Student: The target is a DUF6527 family protein from Acinetobacter, possibly a single domain of it. Our binder is a nanobody, numbered sequentially along its chain.

Target: MKVQDFDGWYEHKCPGCNELHFIAVDEPFENGQQWTFNRDVNKPTFSPSINIVGKCHYFIKDGFIQYCSDSKHELAGQTIELPDMG

Starting binder: EVQLQASGGGLVQAGGSLRLSCAASGRTFSIRITAWFRQAPGKEREFVTAISVRTGSTSYTDSVKGRFTISRDNAKNTVYLEMNSLKPEDTAVYYCATRVRPEGPFSMSEEYMDYWGQGTQVTVSS

Backbone model:
Amino acid sequence: MKVQDFDGWYEHKCPGCNELHFIAVDEPFENGQQWTFNRDVNKPTFSPSINIVGKCHYFIKDGFIQYCSDSKHELAGQTIELPDMG
Amino acid sequence: EVQLQASGGGLVQAGGSLRLSCAASGRTFSIRITAWFRQAPGKEREFVTAISVRTGSTSYTDSVKGRFTISRDNAKNTVYLEMNSLKPEDTAVYYCATRVRPEGPFSMSEEYMDYWGQGTQVTVSS
């Protein structure tokens, strides 16, 4: 699986940051922002884009991570397959 | 407004076990996530494991999966880290940290944690 549930957050590996990133799906934030998830842990799609401020900006579609050019790492602007959680 | 006390470190032989505790005080109702980080000599502080205080969901870095277990006792505002099958490369100062912010996507990294405890030394001899 490429994403794993953590208290309604879905965690995934970020190859660009070499960190775990977490996306909230089950509850909206105080500002009303919430992400949609296609519920496919093997080919995940989240909407809208994910911004880990100061680090990484990307989309996840069909199990691929599509980095925006403003990401703060060497994979900025590239699309790669999400690694398995392990 | 949240104070964290990490304890339980010590010297242990390879293959041994230790249990760390992270006791929280202050505005403990605000805590969403408690995490353990570690810093080995000459290295940057790295994520080890985390638990959701609300649901008990857990996350582990790959190098500790199957050997470390994080757990919680909400009545005591305490999170535990049971470390089994310890290796010399687990030698580090271990820190507990909490996230209280309900904000958007985040990473399990130092800058996304809100409060930090003092470290407790774990030394694993070969």

What is the site like?

Tutor: It spans strands and loops, mixing the target's aromatic F6, W9 and F22 with charged D7, E11, E19 and K55. All structures and binding outcomes here are computed, not measured. Each mutant is compared with the reference, the best binder so far.

Student: Binder I33 rests on target F6, and F106 on target W9 and F22. Good or bad for binding: I33S with F106L?

Tutor: Bad, by prediction. S33 still touches F6, and L106 keeps the backbone hydrogen bond to F22 but loses the aromatic packing. That loss may matter, though the mutations aren't separated.

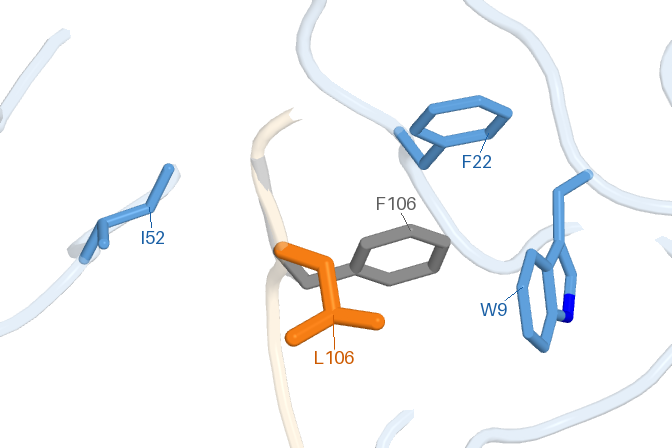
F106L beside target W9, F22 and I52, with the old side chain gray, the new orange and target residues blue. Throughout, dashed lines are the polar contacts of just the one model drawn; the text goes by what most predictions agree on, which may be fewer bonds.

Student: Binder P105, in CDR3, lies against target W35 and I50. Does P105A with I33L improve binding, or is it a liability?

Tutor: It improves predicted binding and becomes the reference. L33 still covers F6, A105 keeps W35, and binder G104 gains a backbone hydrogen bond to target A24. The loop may settle differently, but either mutation could be responsible.

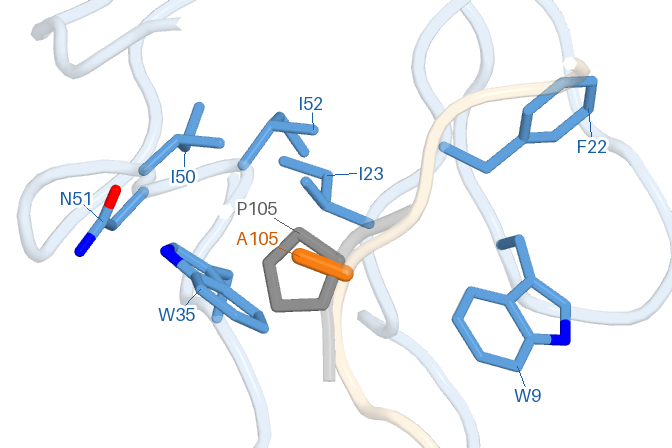
P105A near target W35 and I50.

Student: In CDR2, S59 touches target F6 and hydrogen-bonds to E11. Is S59P an upgrade or a downgrade?

Tutor: A large downgrade in the model. Proline cannot donate that bond, and binder S52 and S57 lose theirs to target D7, suggesting a distorted CDR2.

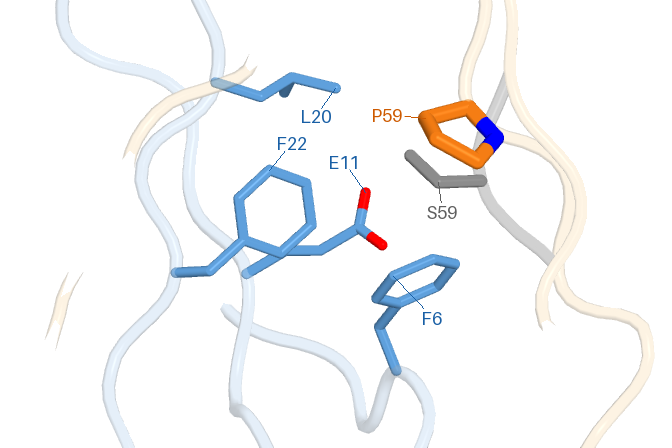
S59P near target F6 and E11.

Student: Binder A105 meets target W35, S107 bonds to target E19 and touches K55, and S109 grazes those two. Do A105I, S107G and S109R reduce affinity?

Tutor: Yes, predicted affinity falls sharply. R109 pairs with E19 but sits near the positive K55, while I105 and G107 make only glancing contact. Binder E111 loses its salt bridge to K55, so repulsion and poorer packing may both contribute.

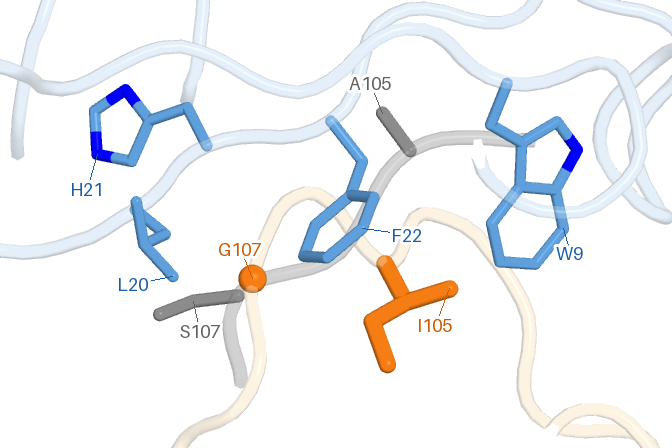
A105I and S107G near target W9, H21 and F22, with the old binder laid onto the new pose.

Student: Does S109F alone, replacing that lightly touching serine, cost us anything?

Tutor: Yes, some computed binding is lost. The ring reaches target C17, E19 and K55, but binder S107 loses its bond to E19. Greasy bulk seems a poor trade in this charged patch.

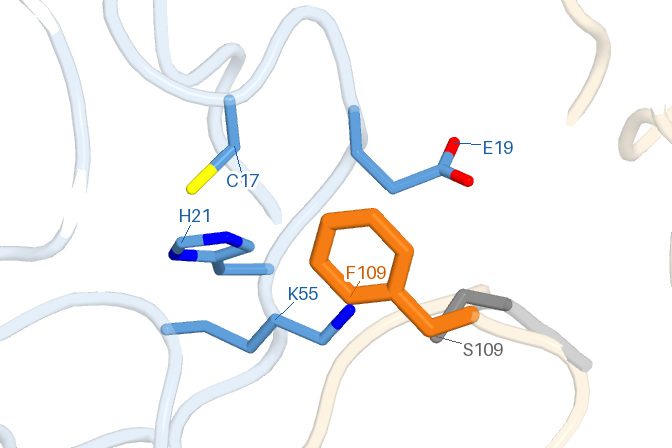
S109F near target C17, E19 and K55.

Student: Binder L33 and S52 both touch target F6, and S52 also bonds to D7. Good or bad: L33W with S52L?

Tutor: Very bad, the prediction says. W33 finds no lasting contact, L52 cannot bond to D7, and binder S57 loses D7 too. Larger side chains probably crowd this spot.

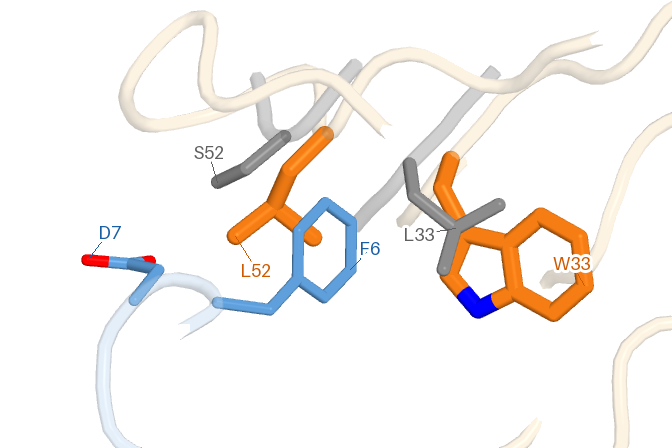
S52L and L33W near target F6 and D7.

Student: R99, in CDR3, has no stable contact with the target. Is R99L an improvement or a liability?

Tutor: A predicted improvement, and our new reference. L99 makes no stable contact either, but binder R32 gains a salt bridge to target D7, and both R32 and binder P102 now meet target W9. The effect looks indirect, perhaps through loop shape.

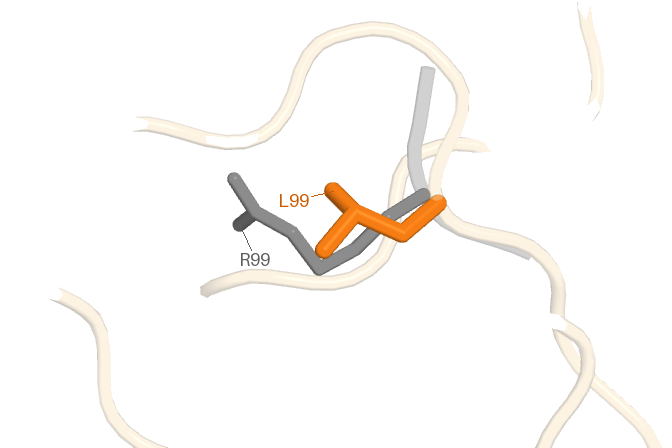
R99L, with no target residue close enough to draw.

Student: T55, in CDR2, leans on target D7. Upgrade or downgrade: T55D?

Tutor: Neither; the model calls it a sideways move, so the reference stays. D55 still touches D7, though its charge is close to target D5 and D7. Binder R54 regains packing against D7, possibly offsetting the repulsion.

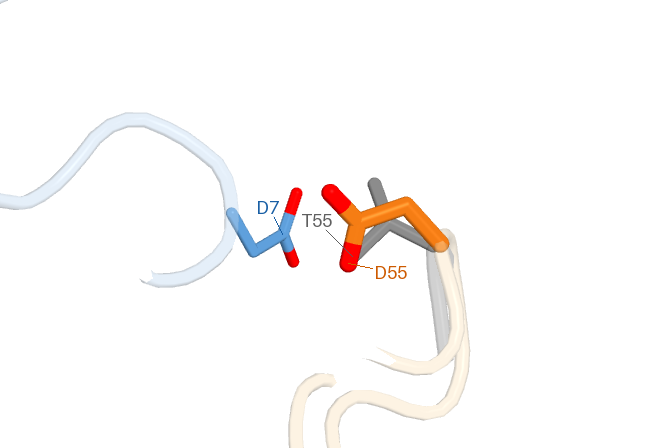
T55D beside target D7.

Student: Binder E103 bonds through its backbone to target W9, and A105 touches W35. Do E103F and A105F lower affinity?

Tutor: Yes, it is expected to drop. F103 keeps the backbone bond, while F105 sits against target H21, I50 and I52 instead of W35. Binder Y112 loses I52 and E111 its bridge to K55, so the ring may displace its neighbours.

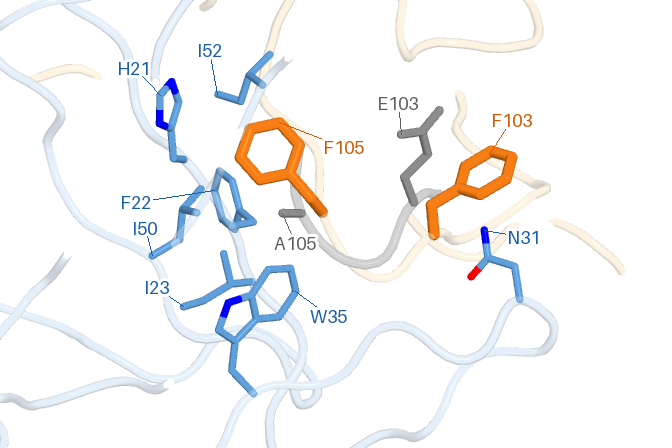
A105F and E103F near target H21, N31, I50 and I52.

Student: Binder T58 skims target Q4, F6 and E11, while S107 bonds to E19. Is there a cost to T58I with S107D?

Tutor: Yes, modelled binding weakens. I58 stays peripheral. D107 bridges to target K55 but faces the negative E19, and binder M108 loses its backbone bond to target L20. Repulsion may shift the loop.

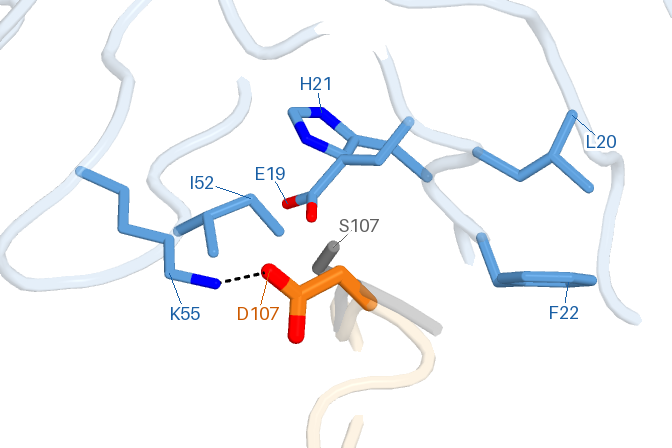
S107D near target E19, L20 and K55.

Student: Besides E103's bond to target W9 and S107's to E19, binder Y112 touches target I52 and bonds to V53's backbone. Good or bad: E103L, S107P and Y112E?

Tutor: Neither, by prediction, and we keep the reference. L103 retains the backbone bond, P107 lies against E19 and I52, and E112 loses steady contact. The old bonds at 107 and 112 seem dispensable in this combination.

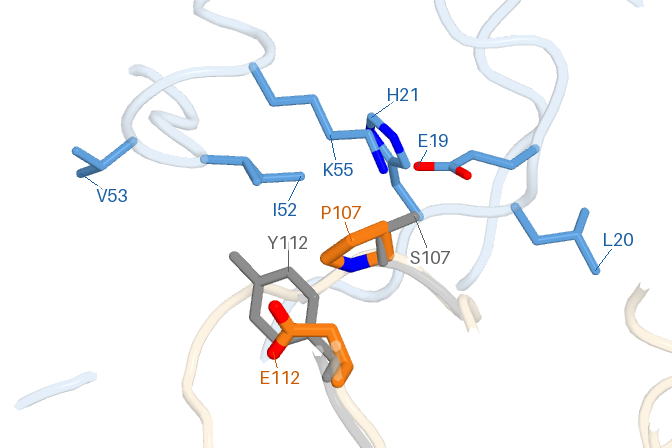
S107P and Y112E near target E19, I52 and V53.

Student: A105 touches target W35, while binder M113 has no lasting contact. Do A105P and M113Y help, or are they a liability?

Tutor: They're a serious predicted liability. P105 recovers target I50 and Y113 stays out of contact, while binder R54 loses a salt bridge to target E27 and E103 its bond to W9. The contacts don't reveal which mutation is responsible.

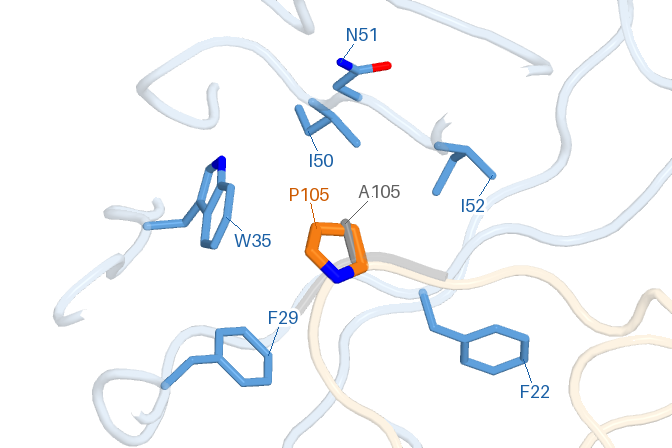
A105P near target W35 and I50.

Student: In CDR2, A50 brushes target F6, and S52 bonds to D7. Are A50R and S52D an upgrade or a downgrade?

Tutor: A steep computed downgrade. R50 forms a salt bridge with target E11, but D52 loses D7 and binder S57 loses F6. An acid probably cannot stand in for a hydroxyl beside aspartate.

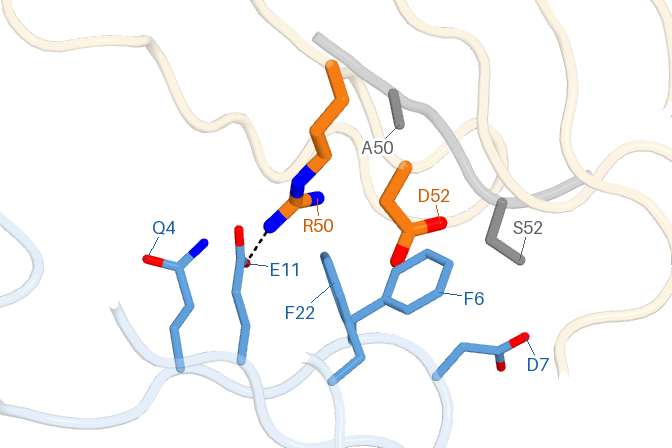
S52D and A50R near target F6, D7 and E11.

Student: Binder G104 makes backbone bonds to target W9, A24 and Q33, A105 touches W35, and Y112 holds I52 and V53. Do G104R, A105P and Y112E reduce affinity?

Tutor: No, predicted affinity rises, and this becomes the reference. R104 rests on V53, P105 contacts target F29, W35 and I50, and E112 has no steady partner. Binder R101 also meets target E30. CDR3 seems to reseat itself, so proline's value at 105 may depend on its neighbours.

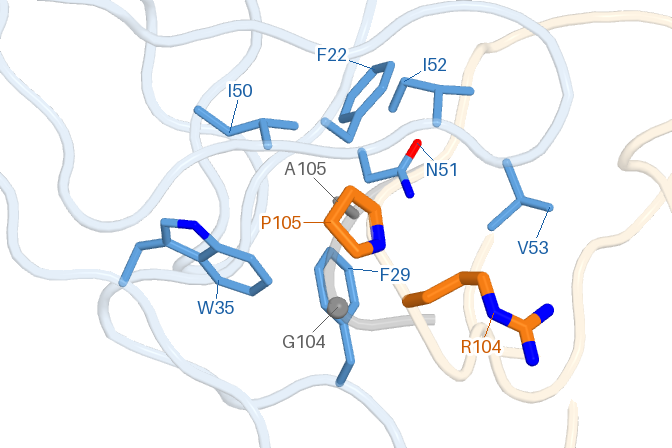
A105P and G104R near target F29, W35, I50 and V53.

Student: Back to S59, on target F6 and bonded to E11. Does S59D cost us anything?

Tutor: Yes, binding is predicted to suffer. D59 touches F6 and L20 but puts a negative charge beside E11. Like proline, it loses the hydrogen bond, which suggests the hydroxyl matters.

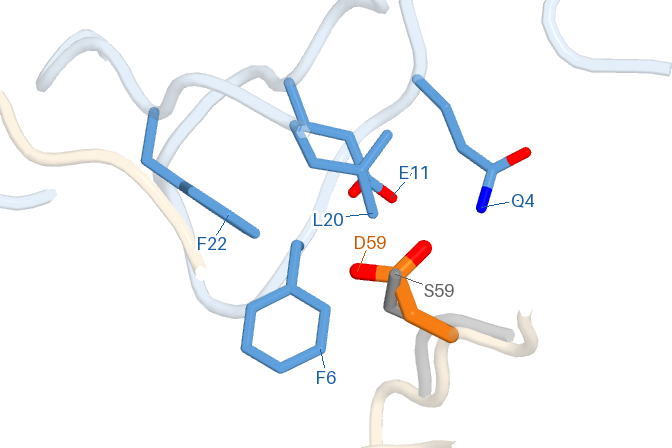
S59D near target F6, E11 and L20.

Student: Binder P102 nestles against target W9 and F29, with a backbone bond to E30. Good or bad: P102Y?

Tutor: Very bad in the model. Tyrosine keeps the backbone bond but loses both aromatic partners. Proline's compact, rigid ring probably fits where a long one cannot.

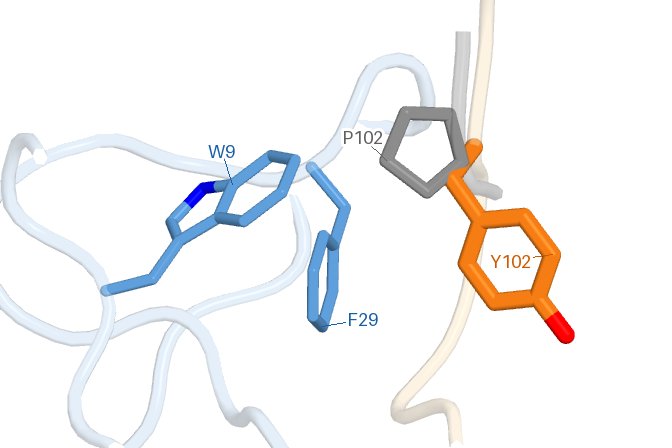
P102Y near target W9 and F29.

Student: Binder T58 now bonds through its backbone to target Q4. Is T58L a help or a liability?

Tutor: Neither; it's predicted to be neutral, and the reference stands. L58 only skims Q4, F6 and E11, so that bond apparently contributes little.

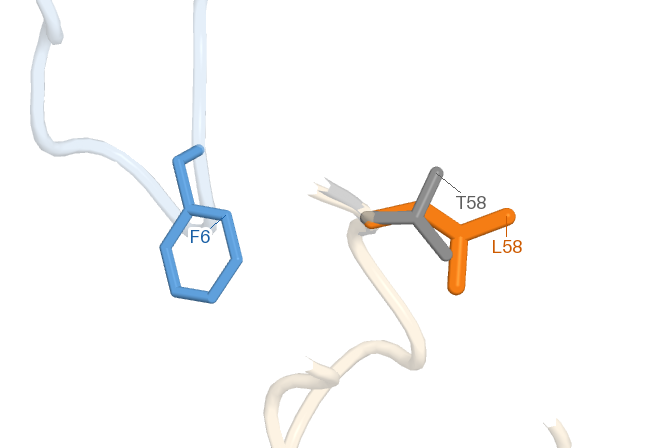
T58L near target F6.

Student: S107 still bonds to target E19. Upgrade or downgrade: S107N alone?

Tutor: A large predicted downgrade. Yet N107 bonds to both E19 and target K55, and touches H21. The contacts don't explain this result.

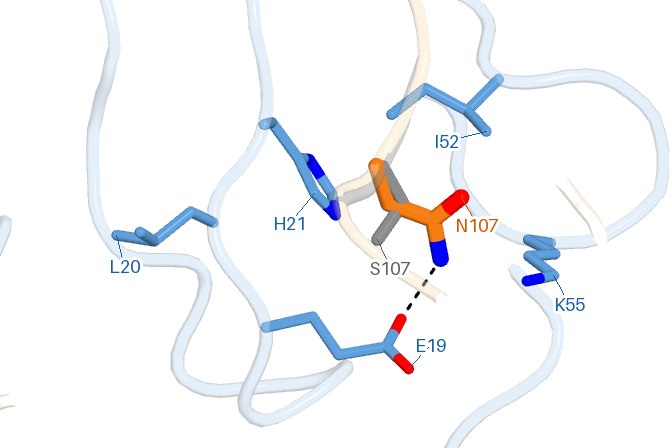
S107N near target E19, H21 and K55.

Student: Binder I51 grazes target F6, S52 bonds to D7, and F106 lies among W9, F22 and F29. Do I51L, S52Y and F106K reduce affinity?

Tutor: Yes, computed affinity drops steeply. L51 loses contact, Y52 bonds to target E11 instead of D7, and K106 gives up the aromatic packing and the backbone bond to F22. Disturbing both patches is the likely cause.

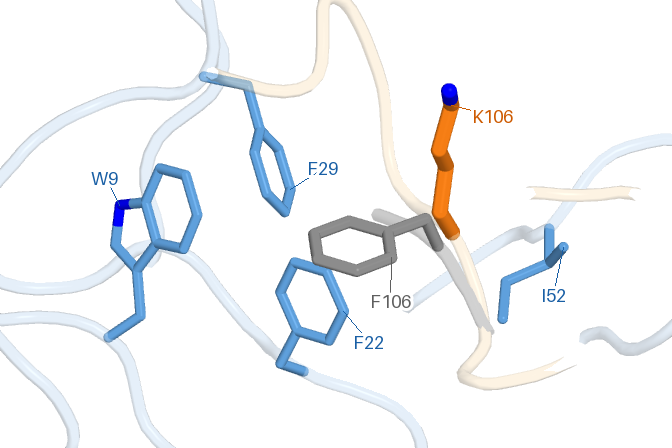
F106K near target W9, F22 and F29.

Student: Which design is best overall?

Tutor: The one carrying I33L, R99L, G104R and Y112E, with P105 restored. It is predicted to bind far better than the start, with a confidently modelled interface.

Final binder: EVQLQASGGGLVQAGGSLRLSCAASGRTFSIRLTAWFRQAPGKEREFVTAISVRTGSTSYTDSVKGRFTISRDNAKNTVYLEMNSLKPEDTAVYYCATLVRPERPFSMSEEEMDYWGQGTQVTVSS

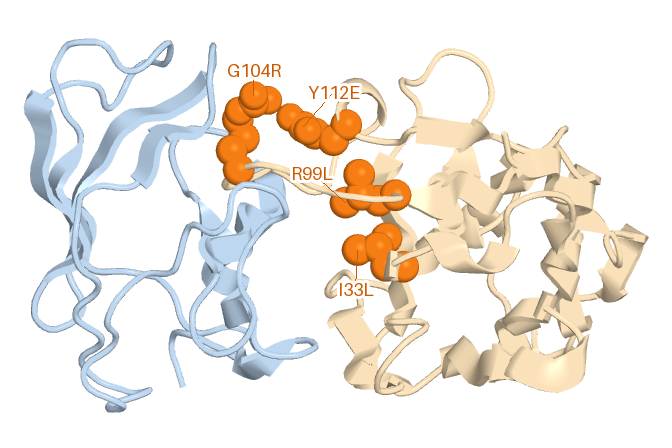
The final complex, with the target pale blue, the binder pale orange and side chains that differ from the start as orange spheres.

Student: So what does this target want from a binder?

Tutor: The predictions favor compact side chains around target F6 and D7: leucine at binder 33 and serines at 52 and 57, with S59 bonding to target E11. Binder R32 and R54 supply positive charge for D7. The target's W9, F22, F29 and W35 suit the rings of binder P102, P105 and F106, with backbone bonds from 106 and 108 to target F22 and L20. Near target E19 and K55, serines at 107 and 109 are favored. Away from the interface, leucine beats arginine at 99, while 55 and 58 tolerate some change.

Avoid proline or aspartate at 59, tyrosine at 102, asparagine at 107 and bulk at 109. Replacing S52 or F106 also looks risky, though those mutations always come with others. An added salt bridge or hydrogen bond is no guarantee of better predicted binding.